User: The target is N-acetylglucosaminylphosphatidylinositol deacetylase from Nosematidae.

Target sequence: MILWVSIIFVVIRNLRRFTYEKPNVSGNYLLLIAHPDDESMFFAPTLMNLRGRIRIICLSKGDYMSDGEVRSKEMINLCSKYRFELIFGNLKDNHDWDPQDIVNILFVTYLLDPFKILITFDSHGVSGHKNHISCYYGAKSFSKLVPCRTMFLKSTNLISKYGVLYNSSKLTYTLSFRQYFNSIIMMSYHYSQLKWFRLIYMAFSNYMSYNLY

Starting nanobody, numbered sequentially: EVQLVESGGGLVQAGDSLRLSCTASGRISDYNAAAWFRQAPGKEREFVSVIRLRDGATDYADSVRGRFSISADSAKNTVYLQMNSLKPEDTAVYYCAVFRLIPLGNGRFHDLDRHWGQGTQVTVSS

This is the structural model for those sequences.
């Protein structure tokens, strides 16, 4: 029922197959996120299509309204399955984050083991979440310090009427049918966060179909 | 928990040199990197210099490259910042920090552990 609607939606989105940047060589990517599950909720099209080394910095353990130990273990299990490297930044969930703390975390990570491409939220933070917005400002400031490309995920709710249809983005990732079901499996690693409204999200969210940069 | 104490700050004239020290209460060889940051009045804290403690590799902010030099002495558990050709715009509180990646099982999962000093004032008069 919901799955059939999701299948139809994914099929329609795949009929608009967008050319995504074809990597000529294995990339070296860093995904900066705020909470365990951000990678599955917002970056699945990207993560399913990147080739090469993928590291994730998860700035918090999601400990505001949930058990941070449980969420940390869920994130570790996900990263083990999908072969992502993982660093927890140990910021407190739902606190005001100083972008300079994020700059420091990124810079130390870069200097210990350089990366070429930094991926995170744009200035709108998907739905205005303050910790997502802090990721943007931290990453933007960091990019001024080192020669690192940045990819800021376009928030589709603000530009949906002309973002995808107009195709103003230079880089777009989409989920194939197989990749969509794999992304549902990836999301399910966050079992402590699976509520009935997450099933609606899996079916209807634009982030479960494509990522624009 | 490791504590860092900065020293060597003070008032100097433009063009002078100054050497900052950062002494740790524990072994700095347990850390992956040490760094210096600074904060001028009314401004955000900014990166100055970093050293990777395993092999001594260094990097610098563009504003200080060629003038400042970071080093470390693991035997003394001390990190240094040699500041040459000082300018009034270098006036700030300088903070030392150490960083390490604490393994969470296998070698792909880590917690970032960070420690900061309380800072030392550097004032450069024109």
């Amino acid at each position: 029922m919901i799955l059939w609607v999701s299948i139809i939606f994914v099929v329609i989105r795949n009929l608009r197959r967008f050319t995504y940047e074809k990597p000529n060589v294995s990339g070296n990517y860093l995904l900066l996120i705020a909470h365990p599950d951000d990678e599955s909720m917002f970056f699945a099209p990207t993560l399913m299509n990147l080739r090469g080394r993928i590291r994730i910095i998860c700035l918090s353990k999601g400990d505001y309204m949930s058990d941070g130990e449980v969420r940390s273990k869920e994130m570790i299990n996900l990263c083990s399955k999908y072969r992502f490297e993982l660093i927890f930044g140990n910021l407190k969930d739902n606190h005001d984050w100083d972008p300079q703390d994020i700059v420091n975390i990124l810079f130390v990570t870069y200097l210990l083991d350089p990366f070429k491409i930094l991926i995170t939220f744009d200035s709108h933070g998907v739905s205005g979440h303050k910790n997502h917005i802090s990721c943007y400002y931290g990453a933007k400031s960091f990019s001024k310090l080192v020669p690192c490309r940045t990819m800021f995920l376009k928030s589709t709710n603000l530009i949906s009427k002309y973002g995808v249809l107009y195709n103003s983005s230079k880089l777009t990732y989409t989920l194939s049918f197989r990749q969509y079901f794999n992304s549902i499996i990836m999301m399910s690693y966050h079992y402590s966060q699976l509520k009935w409204f997450r099933l609606i999200y899996m079916a209807f969210s634009n982030y479960m179909s494509y990522n624009l940069y | 928990e490791v504590q860092l104490v900065e020293s060597g700050g003070g008032l100097v004239q433009a063009g002078d040199s100054l050497r900052l020290s950062c002494t740790a209460s524990g072994r700095i060889s347990d850390y992956n990197a040490a760094a210096w940051f600074r904060q001028a009045p009314g401004k955000e804290r900014e990166f100055v210099s970093v050293i990777r403690l395993r092999d001594g590799a260094t990097d610098y902010a563009d504003s200080v490259r060629g003038r400042f030099s970071i080093s470390a002495d693991s035997a003394k558990n001390t990190v240094y910042l040699q500041m040459n050709s000082l300018k009034p715009e270098d006036t700030a509180v300088y903070y030392c920090a150490v960083f390490r990646l604490i393994p969470l099982g296998n070698g792909r999962f880590h917690d970032l552990d960070r420690h900061w000093g309380q800072g030392t004032q550097v004032t450069v008069s024109s």

Expert: All structures and binding outcomes here are computed predictions, not measurements.

User: What does Leu112Glu in the binder's CDR3 do?

Expert: It comes out far behind the parent, the starting design, in the prediction. Binder Leu112 rests against target Ile105, and its backbone hydrogen-bonds to target Phe88 and Asn90. The mutant has no reliable pose, plausibly because burying a charge beside isoleucine is costly.

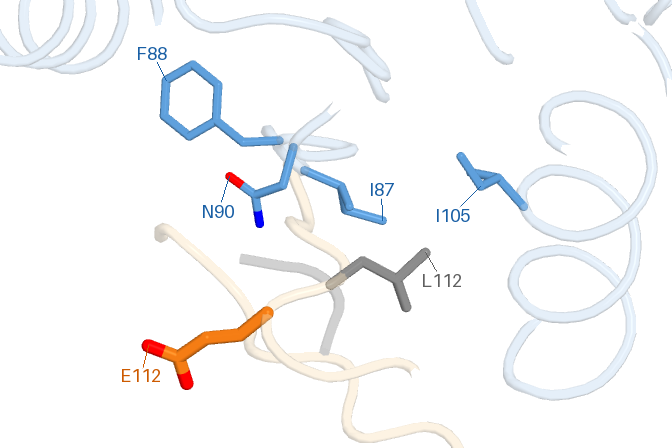
Leu112Glu overlaid on the parent's pose near target Phe88, Asn90 and Ile105, with the old side chain gray, the new orange and target residues blue. The close-ups each come from a single predicted structure, whose polar contacts are dashed; a bond that most other predictions lack is treated as absent in the text.

User: And Asn32Ser in CDR1?

Expert: The prediction puts it level with the parent, which is retained. Both side chains touch target Leu112, so the amide seems dispensable.

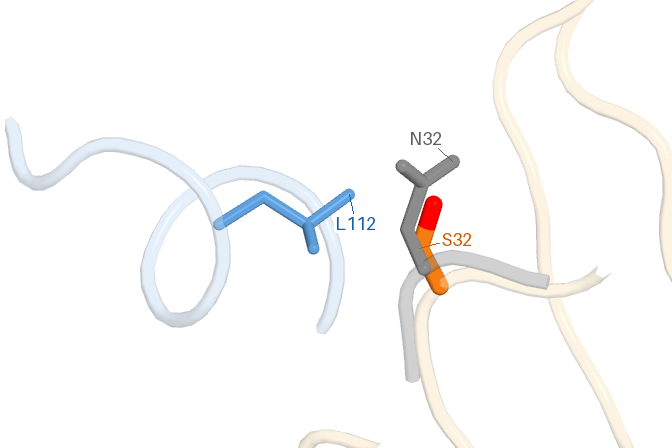
Asn32Ser beside target Leu112.

User: What about Phe109Leu in CDR3?

Expert: This mutant comes out far behind in the prediction. The parent's ring lies against target Ile76, Cys79, Ser80 and Leu86, whereas the mutant cannot be placed with confidence. Hydrophobicity alone is apparently not enough here.

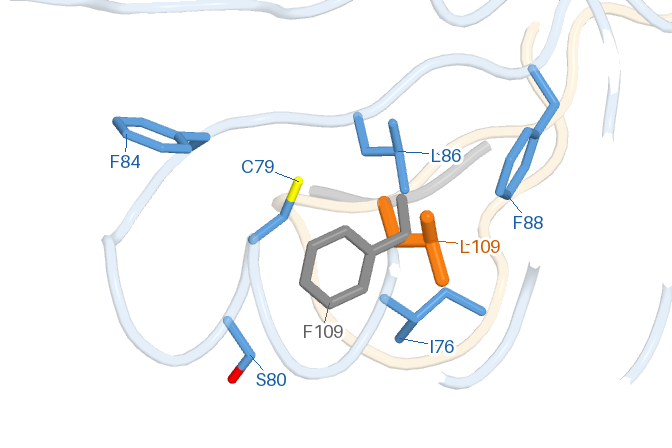
Phe109Leu among target Ile76, Cys79, Ser80 and Leu86.

User: How does Leu101Asn/Phe109Leu, both in CDR3, fare?

Expert: It falls far behind in the prediction. Binder Leu101 normally meets target Ile87 and Leu112, but no dependable pose remains. Asparagine probably suits those greasy neighbours poorly, although Phe109Leu alone already causes a large setback.

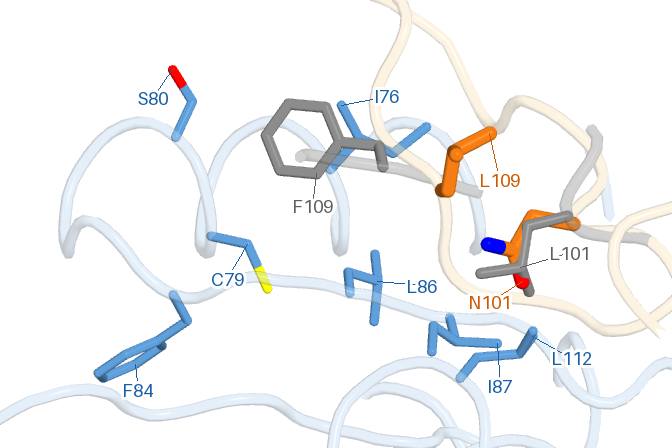
Leu101Asn/Phe109Leu overlaid on the parent's pose near target Ile76, Leu86, Ile87 and Leu112.

User: What happens with Arg108His/Asp111Tyr in that loop?

Expert: In the prediction, it comes out far behind. Histidine keeps the backbone hydrogen bond to target Leu86 but loses arginine's contact with target Glu85. Tyrosine trades a salt bridge with target Lys61 for contact with target Phe88. Either loss could matter, and the pair does not separate them.

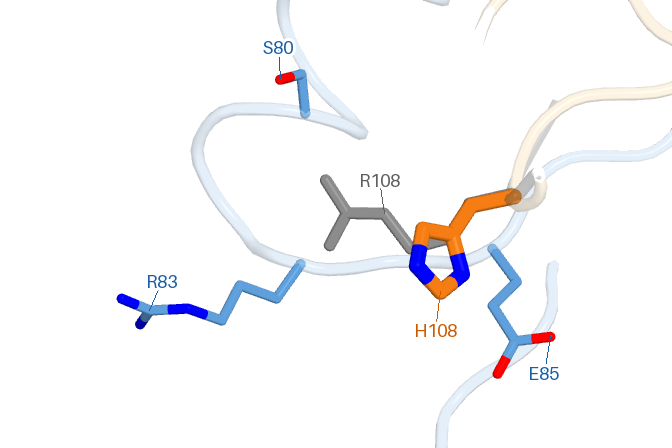
Arg108His near target Ser80, Arg83 and Glu85.

User: And Phe109Val?

Expert: It comes out about even in the prediction and is not adopted. Valine still reaches target Ile76 and Leu86, though not Cys79 or Ser80. Binder Arg108 also loses its packing against target Glu85, as does binder Trp116 against target Asn104. The neighbouring binder residues pair with a target strand, so valine may be tolerated because, like phenylalanine, it favors an extended backbone more than leucine does.

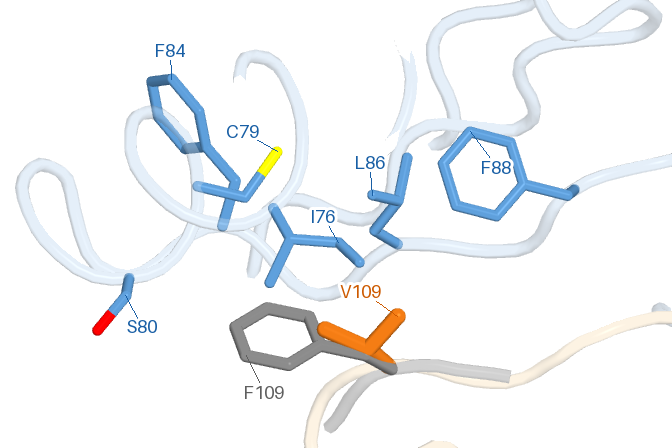
Phe109Val among target Ile76, Cys79, Ser80 and Leu86.

User: What does Phe99Asn/Arg108Trp in CDR3 do?

Expert: The prediction leaves it far behind the parent. Binder Phe99 covers target Val108, and binder Arg108 lies along target Glu85 and Leu86, but the mutant has no convincing placement. Lost hydrophobic cover or tryptophan's bulk could be responsible.

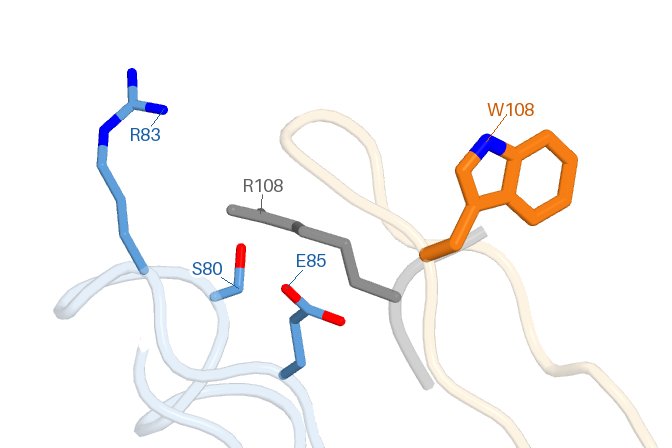
Arg108Trp near target Ser80, Arg83 and Glu85.

User: How about Ala33Glu/Phe109Leu?

Expert: It comes out far behind in the prediction, with no trustworthy pose. In the parent, Ala33 of CDR1 only grazes target Leu112. Since Phe109Leu suffices for such a drop, this says little about the glutamate.

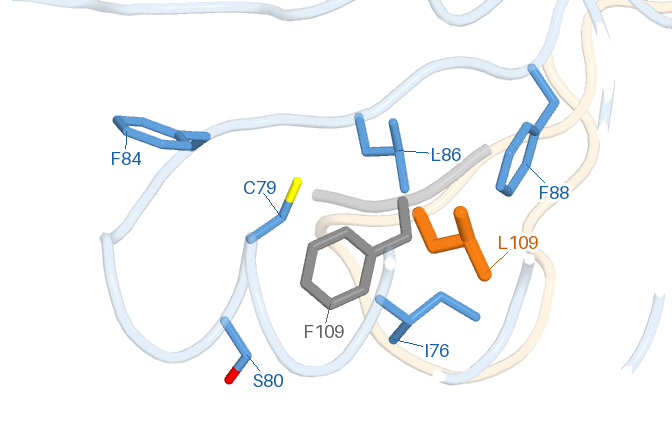
Phe109Leu beside target Ile76, Cys79, Ser80 and Leu86.

User: And Leu101Ile by itself?

Expert: This mutant lands far behind in the prediction. Leucine fits against target Ile87 and Leu112, while its isomer leaves the pose uncertain. Moving a branch hardly changes hydrophobicity, which suggests that shape matters here.

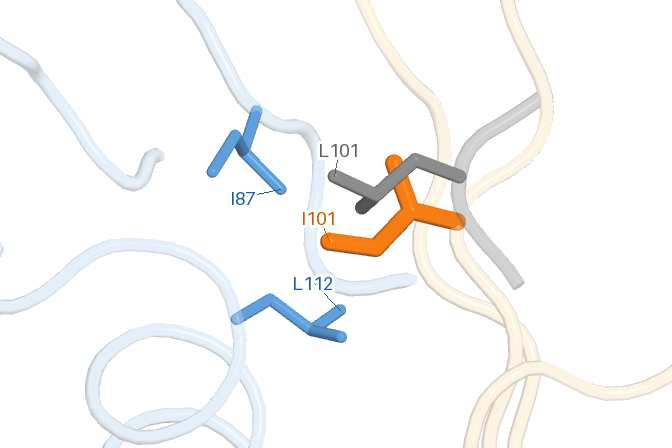
Leu101Ile beside target Ile87 and Leu112.

User: What about His110Arg in CDR3?

Expert: It roughly ties in the prediction, so the parent stands. Both residues make backbone hydrogen bonds with target Leu86 and Phe88, a pairing that need not depend on the side chain.

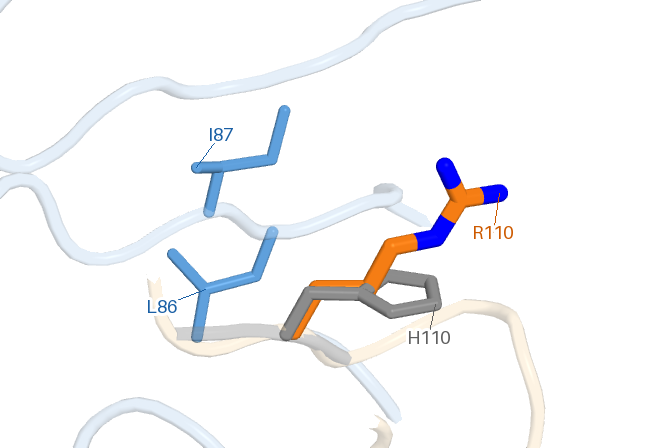
His110Arg beside target Leu86 and Ile87.

User: And Phe99Trp?

Expert: The prediction has it level, and the starting design remains the parent. Tryptophan covers target Val108 as phenylalanine does, with no evident gain from its larger ring system.

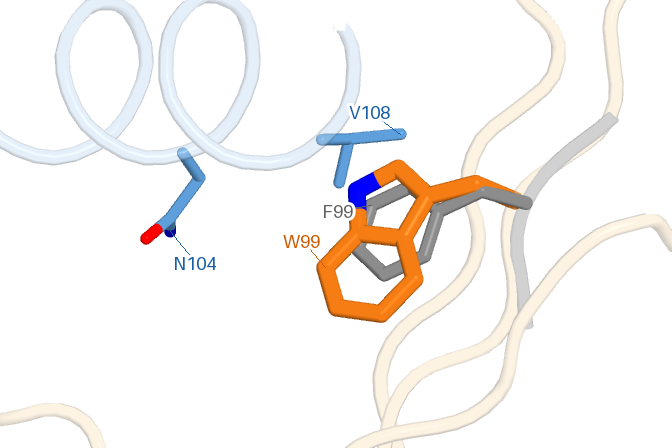
Phe99Trp near target Asn104 and Val108.

User: How does Phe109Thr/His110Phe fare?

Expert: It comes out ahead in the prediction and becomes the parent. Threonine, branched like valine, keeps contact with target Ile76 and Leu86 while giving up Cys79 and Ser80. Binder Phe110 preserves the backbone bonds to target Leu86 and Phe88 and adds packing against Ile87 between them. Elsewhere, binder Arg52 stops touching target Leu112. Covering the hydrophobic Ile87 is a plausible source of the gain, but neither mutation is tested alone.

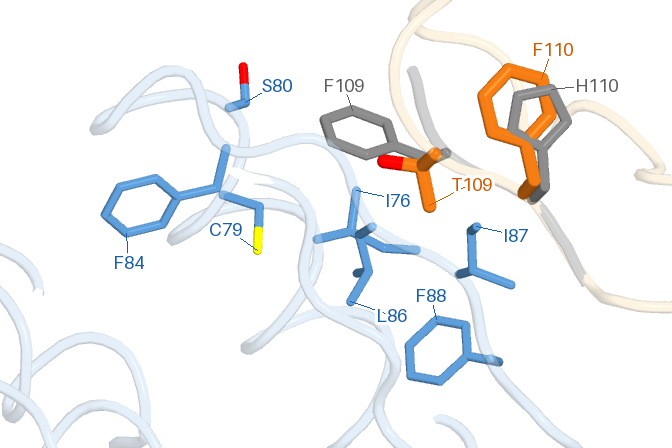
Phe109Thr/His110Phe near target Ile76, Leu86, Ile87 and Phe88.

User: On that parent, what does Leu104Phe/Asp111Tyr in CDR3 do?

Expert: It comes out behind in the prediction. Binder Phe104 retains leucine's contact with target Phe88 and also reaches Ile76. Binder Tyr111 touches and hydrogen-bonds to target Asn90, but the salt bridge to target Lys61 is gone. Both mutants carrying Asp111Tyr trail, which suggests that the charge pair matters, though neither isolates it.

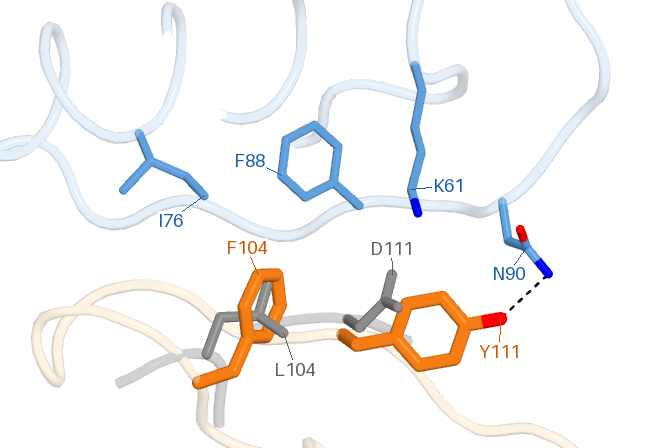
Leu104Phe/Asp111Tyr near target Lys61, Ile76, Phe88 and Asn90.

User: And Asn106Leu/Arg108Ile, also in CDR3?

Expert: The prediction places it behind the parent. Binder Asn106 only brushes target Ile76 and Ser80, and leucine finds no lasting contact. Isoleucine keeps the contact with target Glu85 and the backbone bond to Leu86, while removing a positive charge near target Arg83. However, binder Arg114 loses its salt bridge to target Asp101. That loss, or an exposed leucine, may outweigh any relief from repulsion.

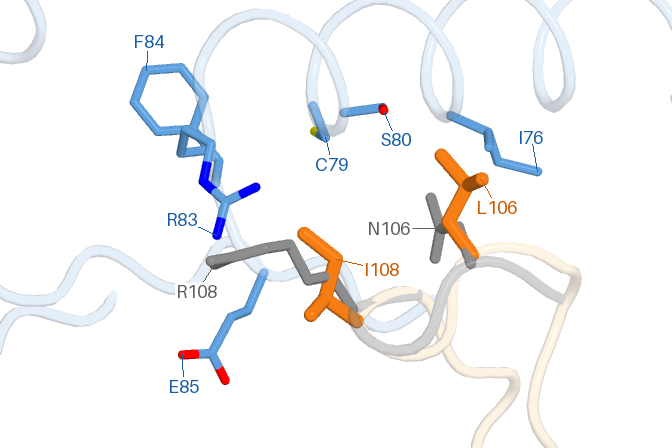
Asn106Leu/Arg108Ile near target Ile76, Ser80, Arg83 and Glu85.

User: What about Phe99Leu/Leu101Ile?

Expert: This pair comes out far behind in the prediction. The parent's contacts with target Val108, Ile87 and Leu112 give way to an unresolved pose. Leu101Ile does similar damage alone in the starting design, so the effect of Phe99Leu is unclear.

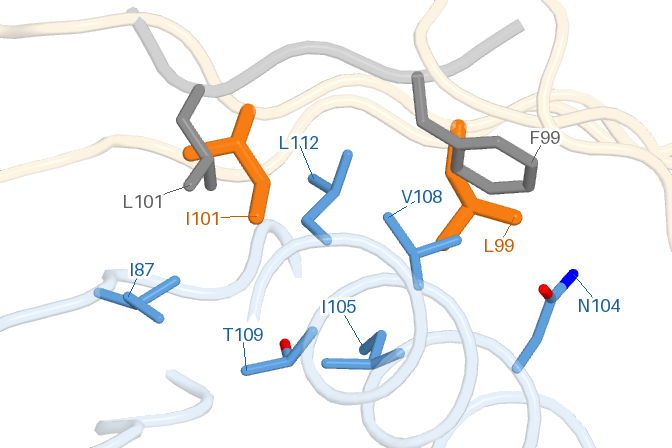
Phe99Leu/Leu101Ile near target Ile87, Val108 and Leu112.

User: What does Arg52Trp in CDR2 do?

Expert: In the prediction it comes out ahead, and it is carried forward. The parent's arginine has no stable partner on the target, whereas tryptophan settles against target Leu111. An aromatic face probably suits this hydrophobic helix surface better than a flexible, charged chain. Binder Glu44 also gains packing against target Gln100, and binder Arg114 a hydrogen bond to target Asn104.

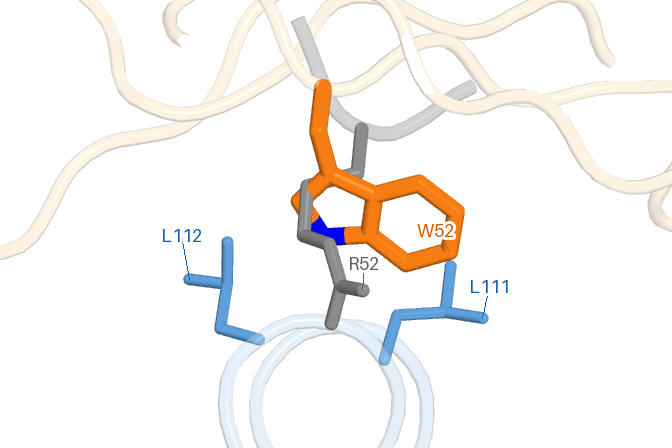
Arg52Trp beside target Leu111 and Leu112.

User: Which design is best overall?

Expert: The one carrying Arg52Trp/Phe109Thr/His110Phe, which comes out far ahead of the start in the prediction and has a confidently modelled interface.

Final sequence: EVQLVESGGGLVQAGDSLRLSCTASGRISDYNAAAWFRQAPGKEREFVSVIWLRDGATDYADSVRGRFSISADSAKNTVYLQMNSLKPEDTAVYYCAVFRLIPLGNGRTFDLDRHWGQGTQVTVSS

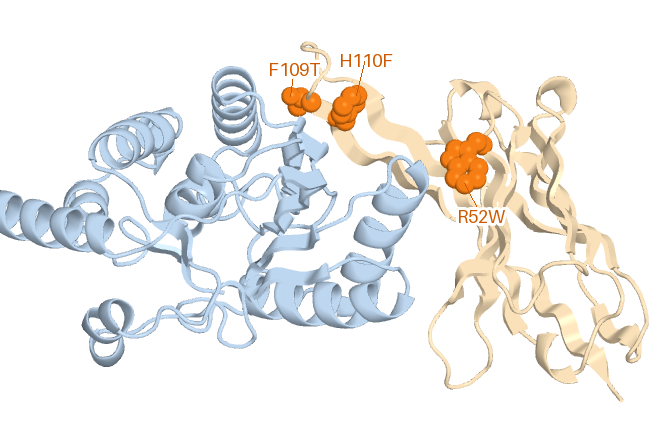
The whole final complex, with the target pale blue, the binder pale orange and the Arg52Trp/Phe109Thr/His110Phe side chains as orange spheres.

User: What does this target want from a binder?

Expert: The predictions favor a CDR3 whose backbone at positions 108, 110 and 112 pairs with the target strand at Leu86 and Phe88. Along that stretch, they prefer binder Thr109 together with Phe110, covering target Ile76, Leu86 and Ile87. They also support keeping binder Arg108 beside target Glu85 and Asp111 opposite target Lys61, though that evidence comes from paired mutations.

Along the target helix, they favor hydrophobic binder side chains: Trp52 on target Leu111, an aromatic at 99 on target Val108, Leu101 on target Leu112, and Leu112 on target Ile105. Binder position 32 accepts either asparagine or serine.

They disfavor glutamate at binder position 112 and the seemingly mild swaps Leu101Ile and Phe109Leu. Predicted binding to this surface appears to depend on side-chain shape as well as hydrophobicity.